Reading a Nanobody Interface on Cytidine Deaminase

The target is cytidine deaminase, an enzyme that converts cytidine to uridine; the chain shown may be just one domain of it.

Target sequence: MDNIELLRLAEDARQHSYAPYSGFRVGAALLTKSGKVYTGCNIECASLGGTNCAERTAIFKAISEGDKDIYKIAIASDNSENNEQTYPCGICRQVIIEFGSDIKIITGYTKGEVFEHSIKDLLPNYFSGNDLK

The binder is a nanobody of 120 residues, numbered sequentially along the chain rather than by an antibody convention.

Starting design: EVQLVESGGGLVQAGGSLRLSCAASGFTSSIPRYTWYRQAPGKEREWVAAIDSYGETRYADSVKGRFTISRDNSKNTVYLQMNSLKPEDTAVYYCNVLGRLRPHVYQLYWGQGTQVTVSS

The two are predicted to dock like this:
């Protein structure tokens, strides 16, 4: 699956967003190394600390089904249509890198420019389980 | 059971044409996307062409203008028309299908491949 195709699934996933407080829709598509795809969207909570991002929605779905080998995560938002890249927030970067430092993050817009990043480049010198020993 | 069967490979002289087919069976919903890959001996598998459910096509630069991907949804079949073949096109060609398992969950499926050999 190429990056444009994965990003298209992320763009479509926005349609299920629950974002009454921000009005900002985000979708994510997670590709496993075995070739399975999980999609998710942002789910807001009035207590904003309870809000769950699109990436974590997709990650939690995959992990709860036993799929831990994450290869790529594509992220799209309403701002993607303005050629703006949608990056994961700091909490989501930490959650993503927990499952592998080589995970690729796909951003951009399918009708525009598409970008690939390594999660390690987005979260340098990250906190890991080694820091808890 | 999901099955992908590639056919249409063979030996052809440089400048010739071949048409590959991939018949997909065991899917209960429409197929969102078909992709062709190829792998030459000693090389990594290379993306060649894709067609989505909207009919939009994409091609690797190495095959643009020579290869045409198409789909027949009534037969769950994807085709690769390969014209102006070059010895560099010699590879095993693989069909790849994105299948929907359930809402919001998908799986990639691979065929076993068909050999294409282009003689100089």
């Amino acid at each position: 699956m190429d990056n444009i195709e994965l990003l298209r699934l992320a763009e479509d996933a926005r349609q299920h967003s629950y974002a009454p407080y921000s009005g900002f829709r985000v979708g994510a598509a997670l590709l496993t190394k075995s070739g399975k795809v999980y999609t998710g969207c942002n789910i807001e909570c009035a207590s904003l600390g309870g809000t769950n991002c699109a990436e974590r929605t997709a990650i939690f779905k995959a992990i709860s089904e036993g799929d831990k080998d994450i290869y790529k995560i594509a992220i799209a938002s309403d701002n993607s249509e303005n050629n703006e890249q949608t990056y994961p927030c700091g909490i989501c970067r930490q959650v993503i890198i927990e499952f592998g430092s080589d995970i690729k993050i796909i951003t951009g817009y399918t009708k525009g420019e598409v970008f690939e990043h390594s999660i390690k480049d987005l979260l340098p010198n990250y906190f890991s389980g080694n820091d808890l020993k | 059971e999901v099955q992908l069967v590639e056919s249409g490979g063979g030996l052809v002289q440089a400048g010739g044409s071949l048409r590959l087919s991939c018949a997909a069976s065991g899917f209960t919903s429409s197929i969102p996307r078909y992709t062709w890959y190829r792998q030459a001996p000693g090389k990594e598998r290379e993306w060649v062409a894709a067609i989505d459910s909207y009919g939009e096509t994409r091609y690797a630069d190495s095959v643009k203008g020579r290869f045409t991907i198409s789909r027949d949804n009534s037969k769950n079949t994807v085709y690769l028309q390969m014209n102006s073949l070059k010895p560099e096109d010699t590879a095993v060609y693989y069909c790849n299908v994105l299948g929907r398992l359930r809402p919001h969950v998908y799986q990639l499926y691979w065929g076993q491949g068909t050999q294409v050999t282009v003689s100089s």

The site includes the target's first residues, M1 and D2, and a helical stretch carrying I4, E5, R8, L9, D12 and H16. Nearby are S34, the strand from G35 to T39, and another helix bearing K61 and E65. Nothing here is measured: all structures are computed, and each change in binding reflects how a structure prediction model scores that variant's interface.

Each candidate is made from the running best and compared with it. At first that is the starting design, which the model cannot place on the target with confidence.

The first candidate combines A50P/R58G in the binder's CDR2 with V105Q in CDR3. Without a dependable starting pose, the old residues have no contacts to describe. The candidate is inferior by the score and is set aside. Its pose is also uncertain, so contacts offer no explanation, and no single edit can be blamed.

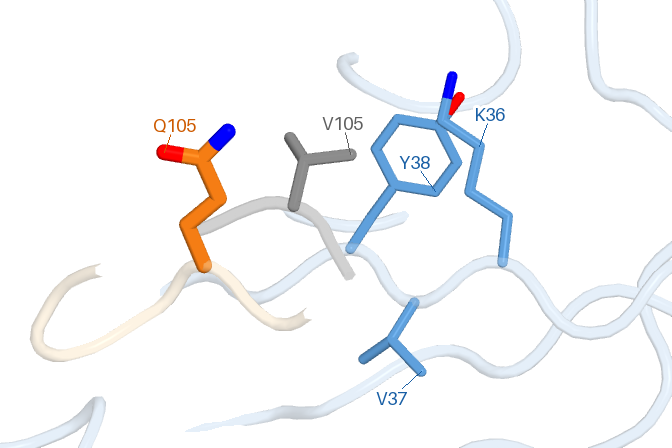
V105Q near target K36, V37 and Y38, with the old side chain in gray, the new one in orange and target residues in blue. Only one of the repeated predictions is pictured each time, with dashes for its possible hydrogen bonds; the text goes by what most predictions agree on, which may be fewer bonds.

Next is S53D, in CDR2, where the serine likewise has no established partner. Predicted binding is greatly improved, and this becomes the running best. The model now settles on a pose, yet D53 makes no consistent contact with the target. Extra negative charge may suit the region around target R8, but the contacts do not establish that.

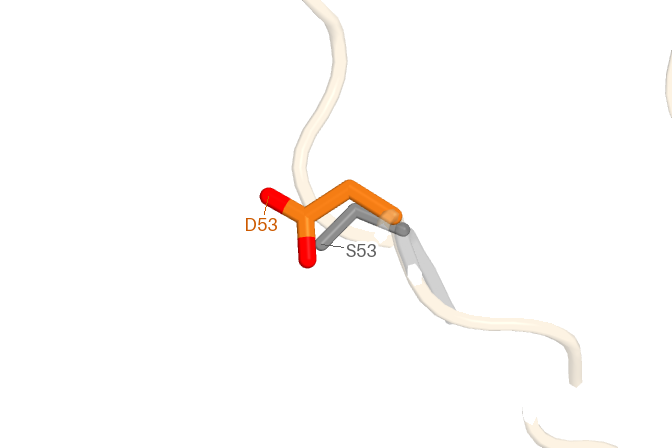
S53D, with no target residue close enough to draw.

S30P replaces a CDR1 serine that has no regular contact with the target. Predicted binding is essentially unchanged, and the edit is not kept. The proline also stays clear of the interface, which suggests that this part of the loop tolerates a stiffer backbone without benefiting from it.

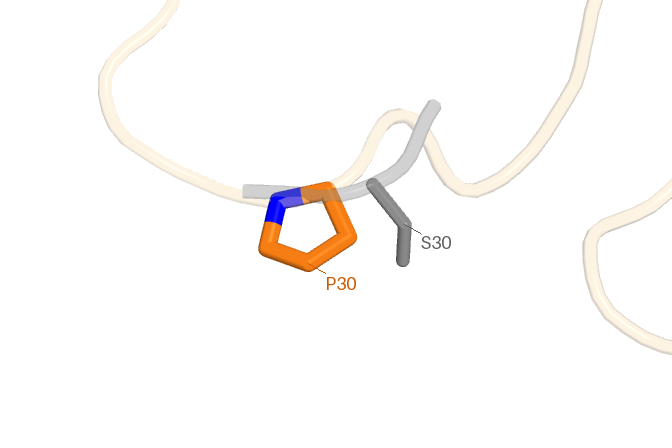
S30P, with no target residue within drawing range.

L98I alters a CDR3 leucine that rests against target M1 and L9. By the score, this candidate is far inferior, and it no longer has a reliable pose. Isoleucine has the same atoms as leucine but branches closer to the backbone. The likely lesson is that this hydrophobic patch requires a particular shape as well as a nonpolar side chain.

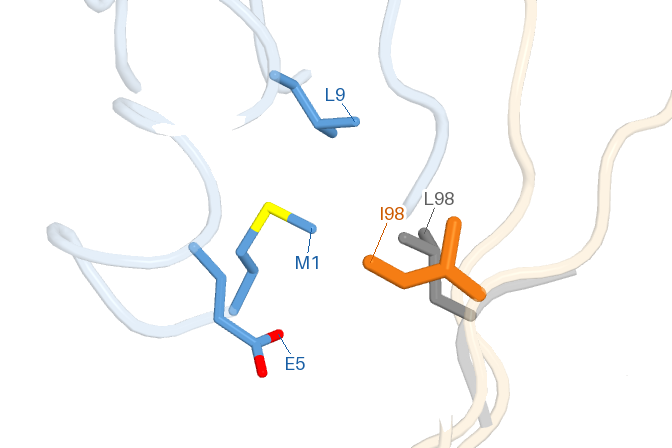
L98I beside target M1, E5 and L9.

In T35I, the residue replaced is a CDR1 threonine that hydrogen bonds to target E5. Predicted binding is sharply reduced, and the model loses confidence in the placement. Isoleucine is larger and has no hydroxyl, so it may crowd the glutamate while offering its charge no polar partner.

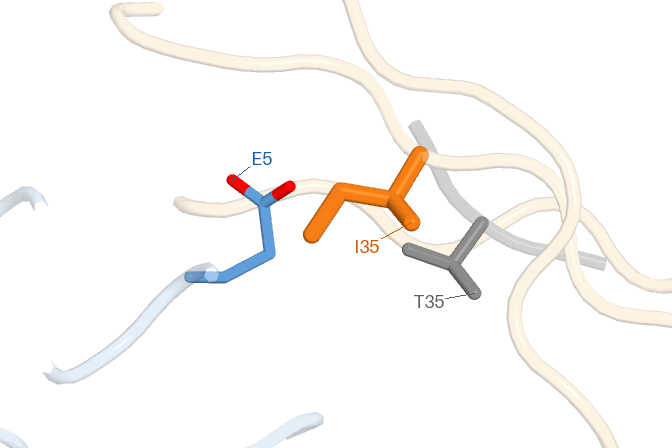
T35I next to target E5.

D52S acts on a CDR2 aspartate that forms a salt bridge with target R8. The result is inferior by the score, so the running best still carries only S53D. The serine has no lasting contact with the target. Short and neutral, it presumably cannot replace the carboxylate's attraction to the arginine.

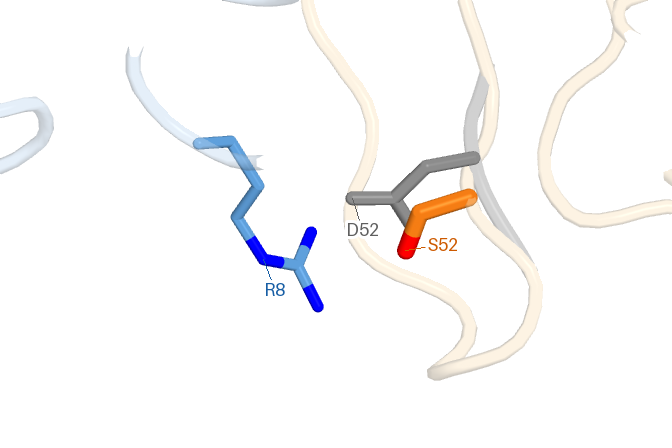
D52S and target R8.

R33S changes a CDR1 arginine that lies against target E5 and forms a salt bridge with it. This candidate is far superior by the score and becomes the running best. S33 hydrogen bonds to E5, while binder T35 loses its hydrogen bond to that residue and binder H104 loses one to target T39. A salt bridge is evidently not always the preferred contact. Arginine may be too bulky here, or too close to the like charge of target R8, whereas serine engages E5 in little space.

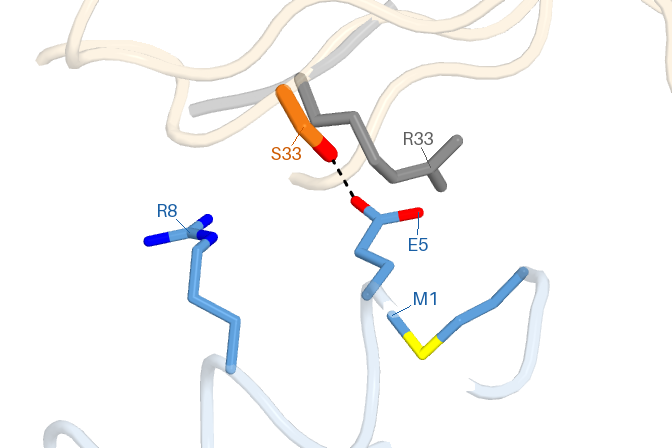
R33S among target M1, E5 and R8.

S33G/Y54F/L98F touches all three CDRs. Beforehand, S33 hydrogen bonds to target E5, Y54 only grazes R8 and D12, and L98 sits against M1 and L9. Predicted binding is greatly reduced, with no trustworthy pose remaining. Losing the serine hydroxyl and forcing a ring into the leucine's place are both plausible causes, but their effects cannot be separated from each other or from Y54F.

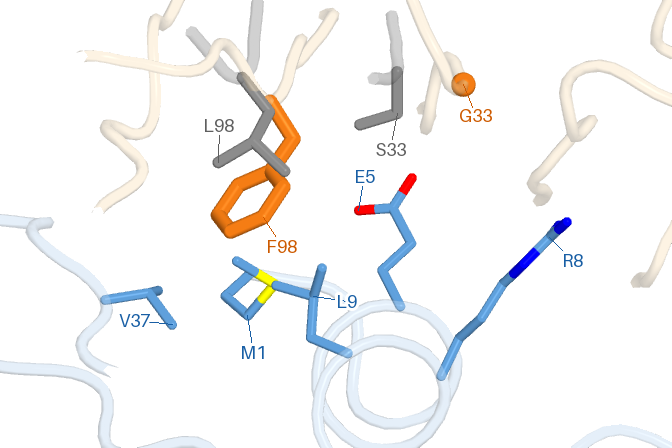
L98F and S33G with target M1, E5, R8, L9 and V37.

R58M concerns a CDR2 arginine that forms a salt bridge with target D2 and leans on I4. The score rates the candidate far inferior, and its placement becomes uncertain. Methionine could in principle supply similar nonpolar contact with I4, but it cannot pair with D2. The charge is therefore probably what matters most at this position.

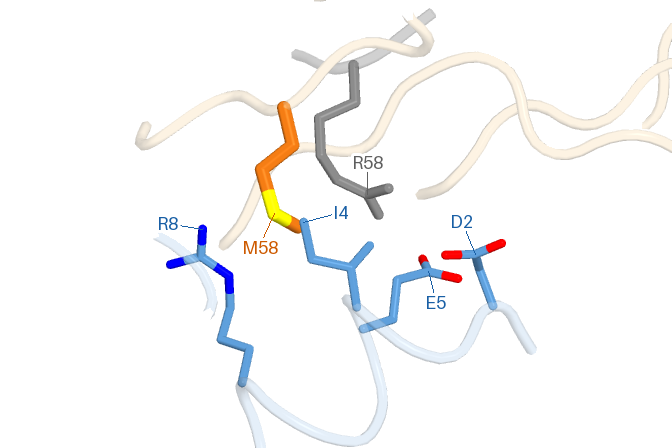
R58M near target D2, I4, E5 and R8.

H104F exchanges a CDR3 histidine that packs against target H16 and makes a backbone-to-backbone hydrogen bond with T39. Predicted binding is about the same, and the running best keeps its histidine. Phenylalanine preserves these interactions and adds further hydrogen bonding to T39 through the backbone. Either ring seems adequate against H16, and the added contact brings no clear benefit.

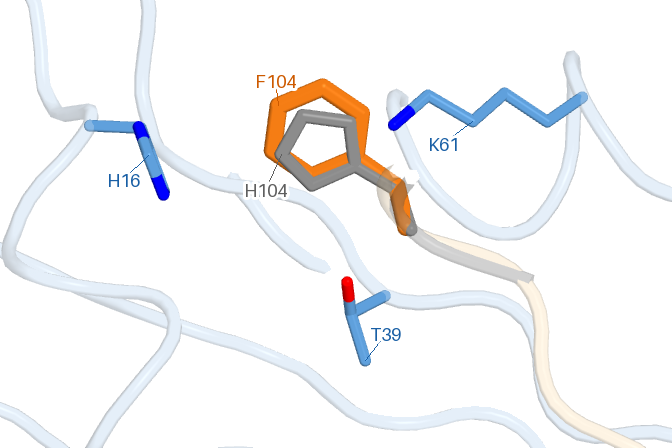
H104F with target H16, T39 and K61.

P32V/Y54R/L101I again spans the three CDRs, this time at residues that only brush the target: P32 at R8, Y54 at R8 and D12, and L101 at K36. Predicted binding is improved, and all three edits enter the running best. R54 forms a salt bridge with target D12, although it also sits near the like charge of R8. V32 lightly touches R8 and L9, and I101 still skims K36. Elsewhere, binder L98 loses contact with L9, and binder Q107 loses a hydrogen bond to the backbone of target S34. The new salt bridge is an attractive explanation, but no variant isolates it.

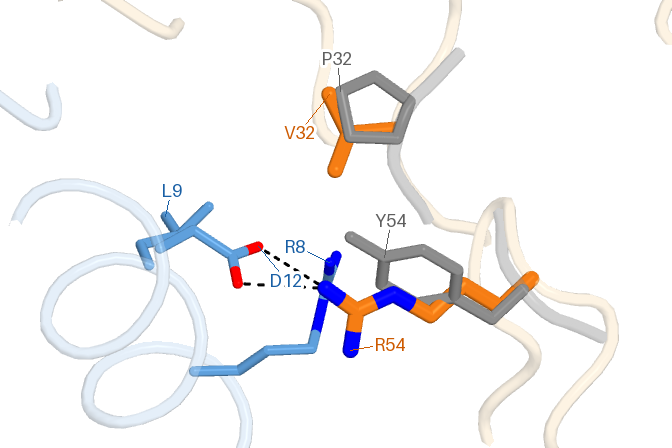
Y54R and P32V beside target R8, L9 and D12.

In S33Y/D52S/I101P, the outgoing S33 hydrogen bonds to target E5, D52 packs and pairs with R8, and I101 makes only glancing contact with K36. This combination is inferior by the score and is dropped. Y33 lies against E5 and R8 without the hydrogen bond, S52 hardly reaches R8, and P101 has no consistent contact. Binder W47 gains a hydrogen bond to E5 and L98 regains L9, while Q107 loses its hydrogen bond to K36. The earlier result for D52S alone makes the missing salt bridge a likely contributor, though the other edits may share the cost.

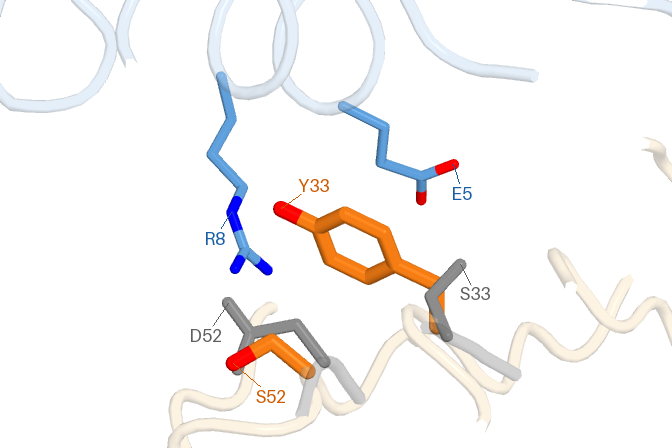
S33Y and D52S with target E5 and R8.

Y106R replaces a CDR3 tyrosine that covers target L9, V37 and T39 and hydrogen bonds to V37 backbone to backbone. Predicted binding is reduced by a wide margin. Arginine keeps the backbone bond and the contact with L9 but gives up the packing against V37 and T39. Binder Q107 also switches its hydrogen bond from K36 to the backbone of S34. A broad ring probably fits this largely nonpolar surface better than a flexible, charged chain.

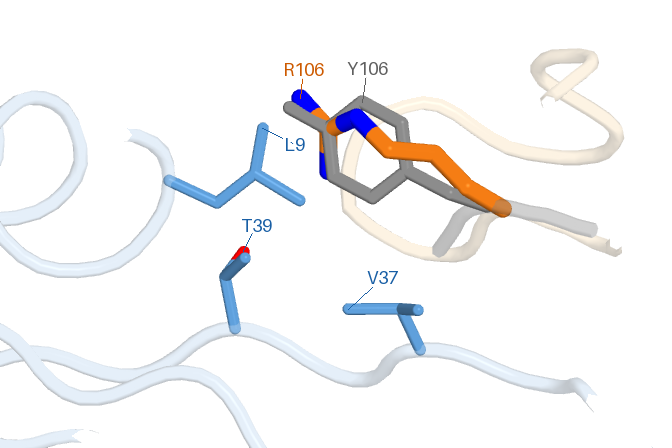
Y106R against target L9, V37 and T39.

T35R returns to the CDR1 threonine, which in the running best only just reaches target E5. The candidate is far inferior by the score. R35 does pack against E5 and form a salt bridge with it, but framework residue W47 loses its contact with target D2. Since isoleucine and arginine both fare poorly, and threonine's hydrogen bond proved dispensable, limited room is the likeliest common explanation.

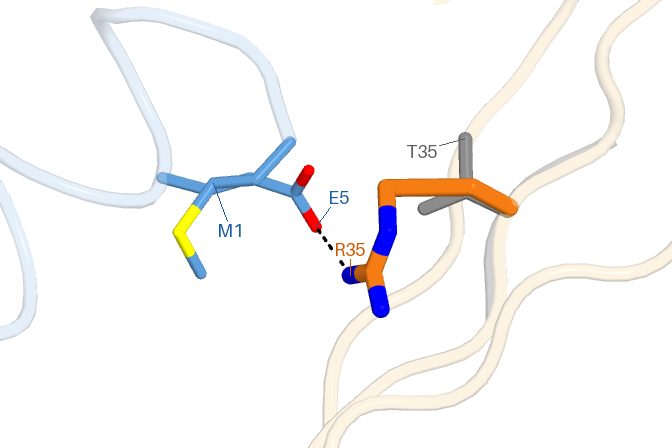
T35R near target M1 and E5.

R54P/L98Y/I101L changes the arginine paired with target D12 and close to R8, the leucine resting on M1, and the isoleucine grazing K36. Predicted binding is heavily reduced, and the model finds no convincing pose. Proline cannot form the salt bridge and constrains CDR2, while tyrosine may be too large at position 98. Either could matter, and the combination leaves their shares unknown.

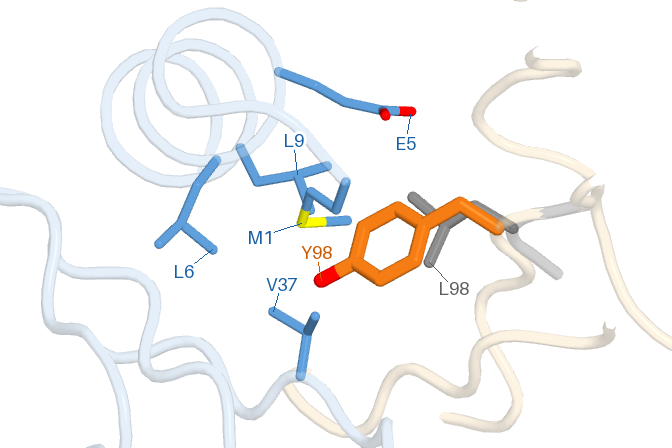
L98Y with target M1, E5, L6, L9 and V37, shown with the variant laid onto the earlier design's pose.

The overall best carries P32V/R33S/S53D/Y54R/L101I. It is far superior to the starting design by the score, and its predicted interface is confident.

Final design: EVQLVESGGGLVQAGGSLRLSCAASGFTSSIVSYTWYRQAPGKEREWVAAIDDRGETRYADSVKGRFTISRDNSKNTVYLQMNSLKPEDTAVYYCNVLGRIRPHVYQLYWGQGTQVTVSS

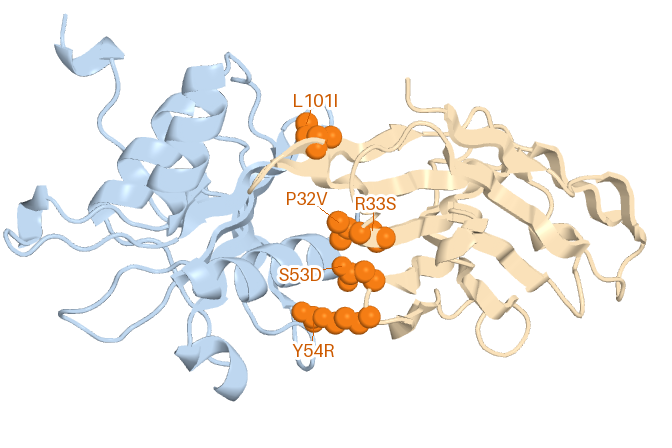
The whole final complex, with the target in pale blue, the binder in pale orange and the side chains that differ from the start as orange spheres.

For this target, the predictions favor a CDR2 whose charges complement the target's first residues and helix. Binder R58 meets D2, R54 meets D12, and D52 and D53 meet R8, with D53 forming a salt bridge in the final model that it lacked when introduced. The evidence for R54 is less direct, because it was never changed alone. Around target E5, the predictions favor small hydroxyl-bearing residues, S33 and T35, over arginine at either position.

CDR3 supplies shape and backbone pairing. The predictions favor leucine at 98 against target M1 and tyrosine at 106 across L9, V37 and T39, and they accept either histidine or phenylalanine at 104. Binder H104, Y106 and L108 make backbone hydrogen bonds to the target strand at T39, V37 and G35. Other modelled contacts, such as binder R102 with target E65 and framework Y37 and W47 with target M1 and D2, remain untested by edits. The changes to avoid, on these predictions, are neutralizing 52 or 58, enlarging 35, reshaping 98 and trading the ring at 106 for a charged chain.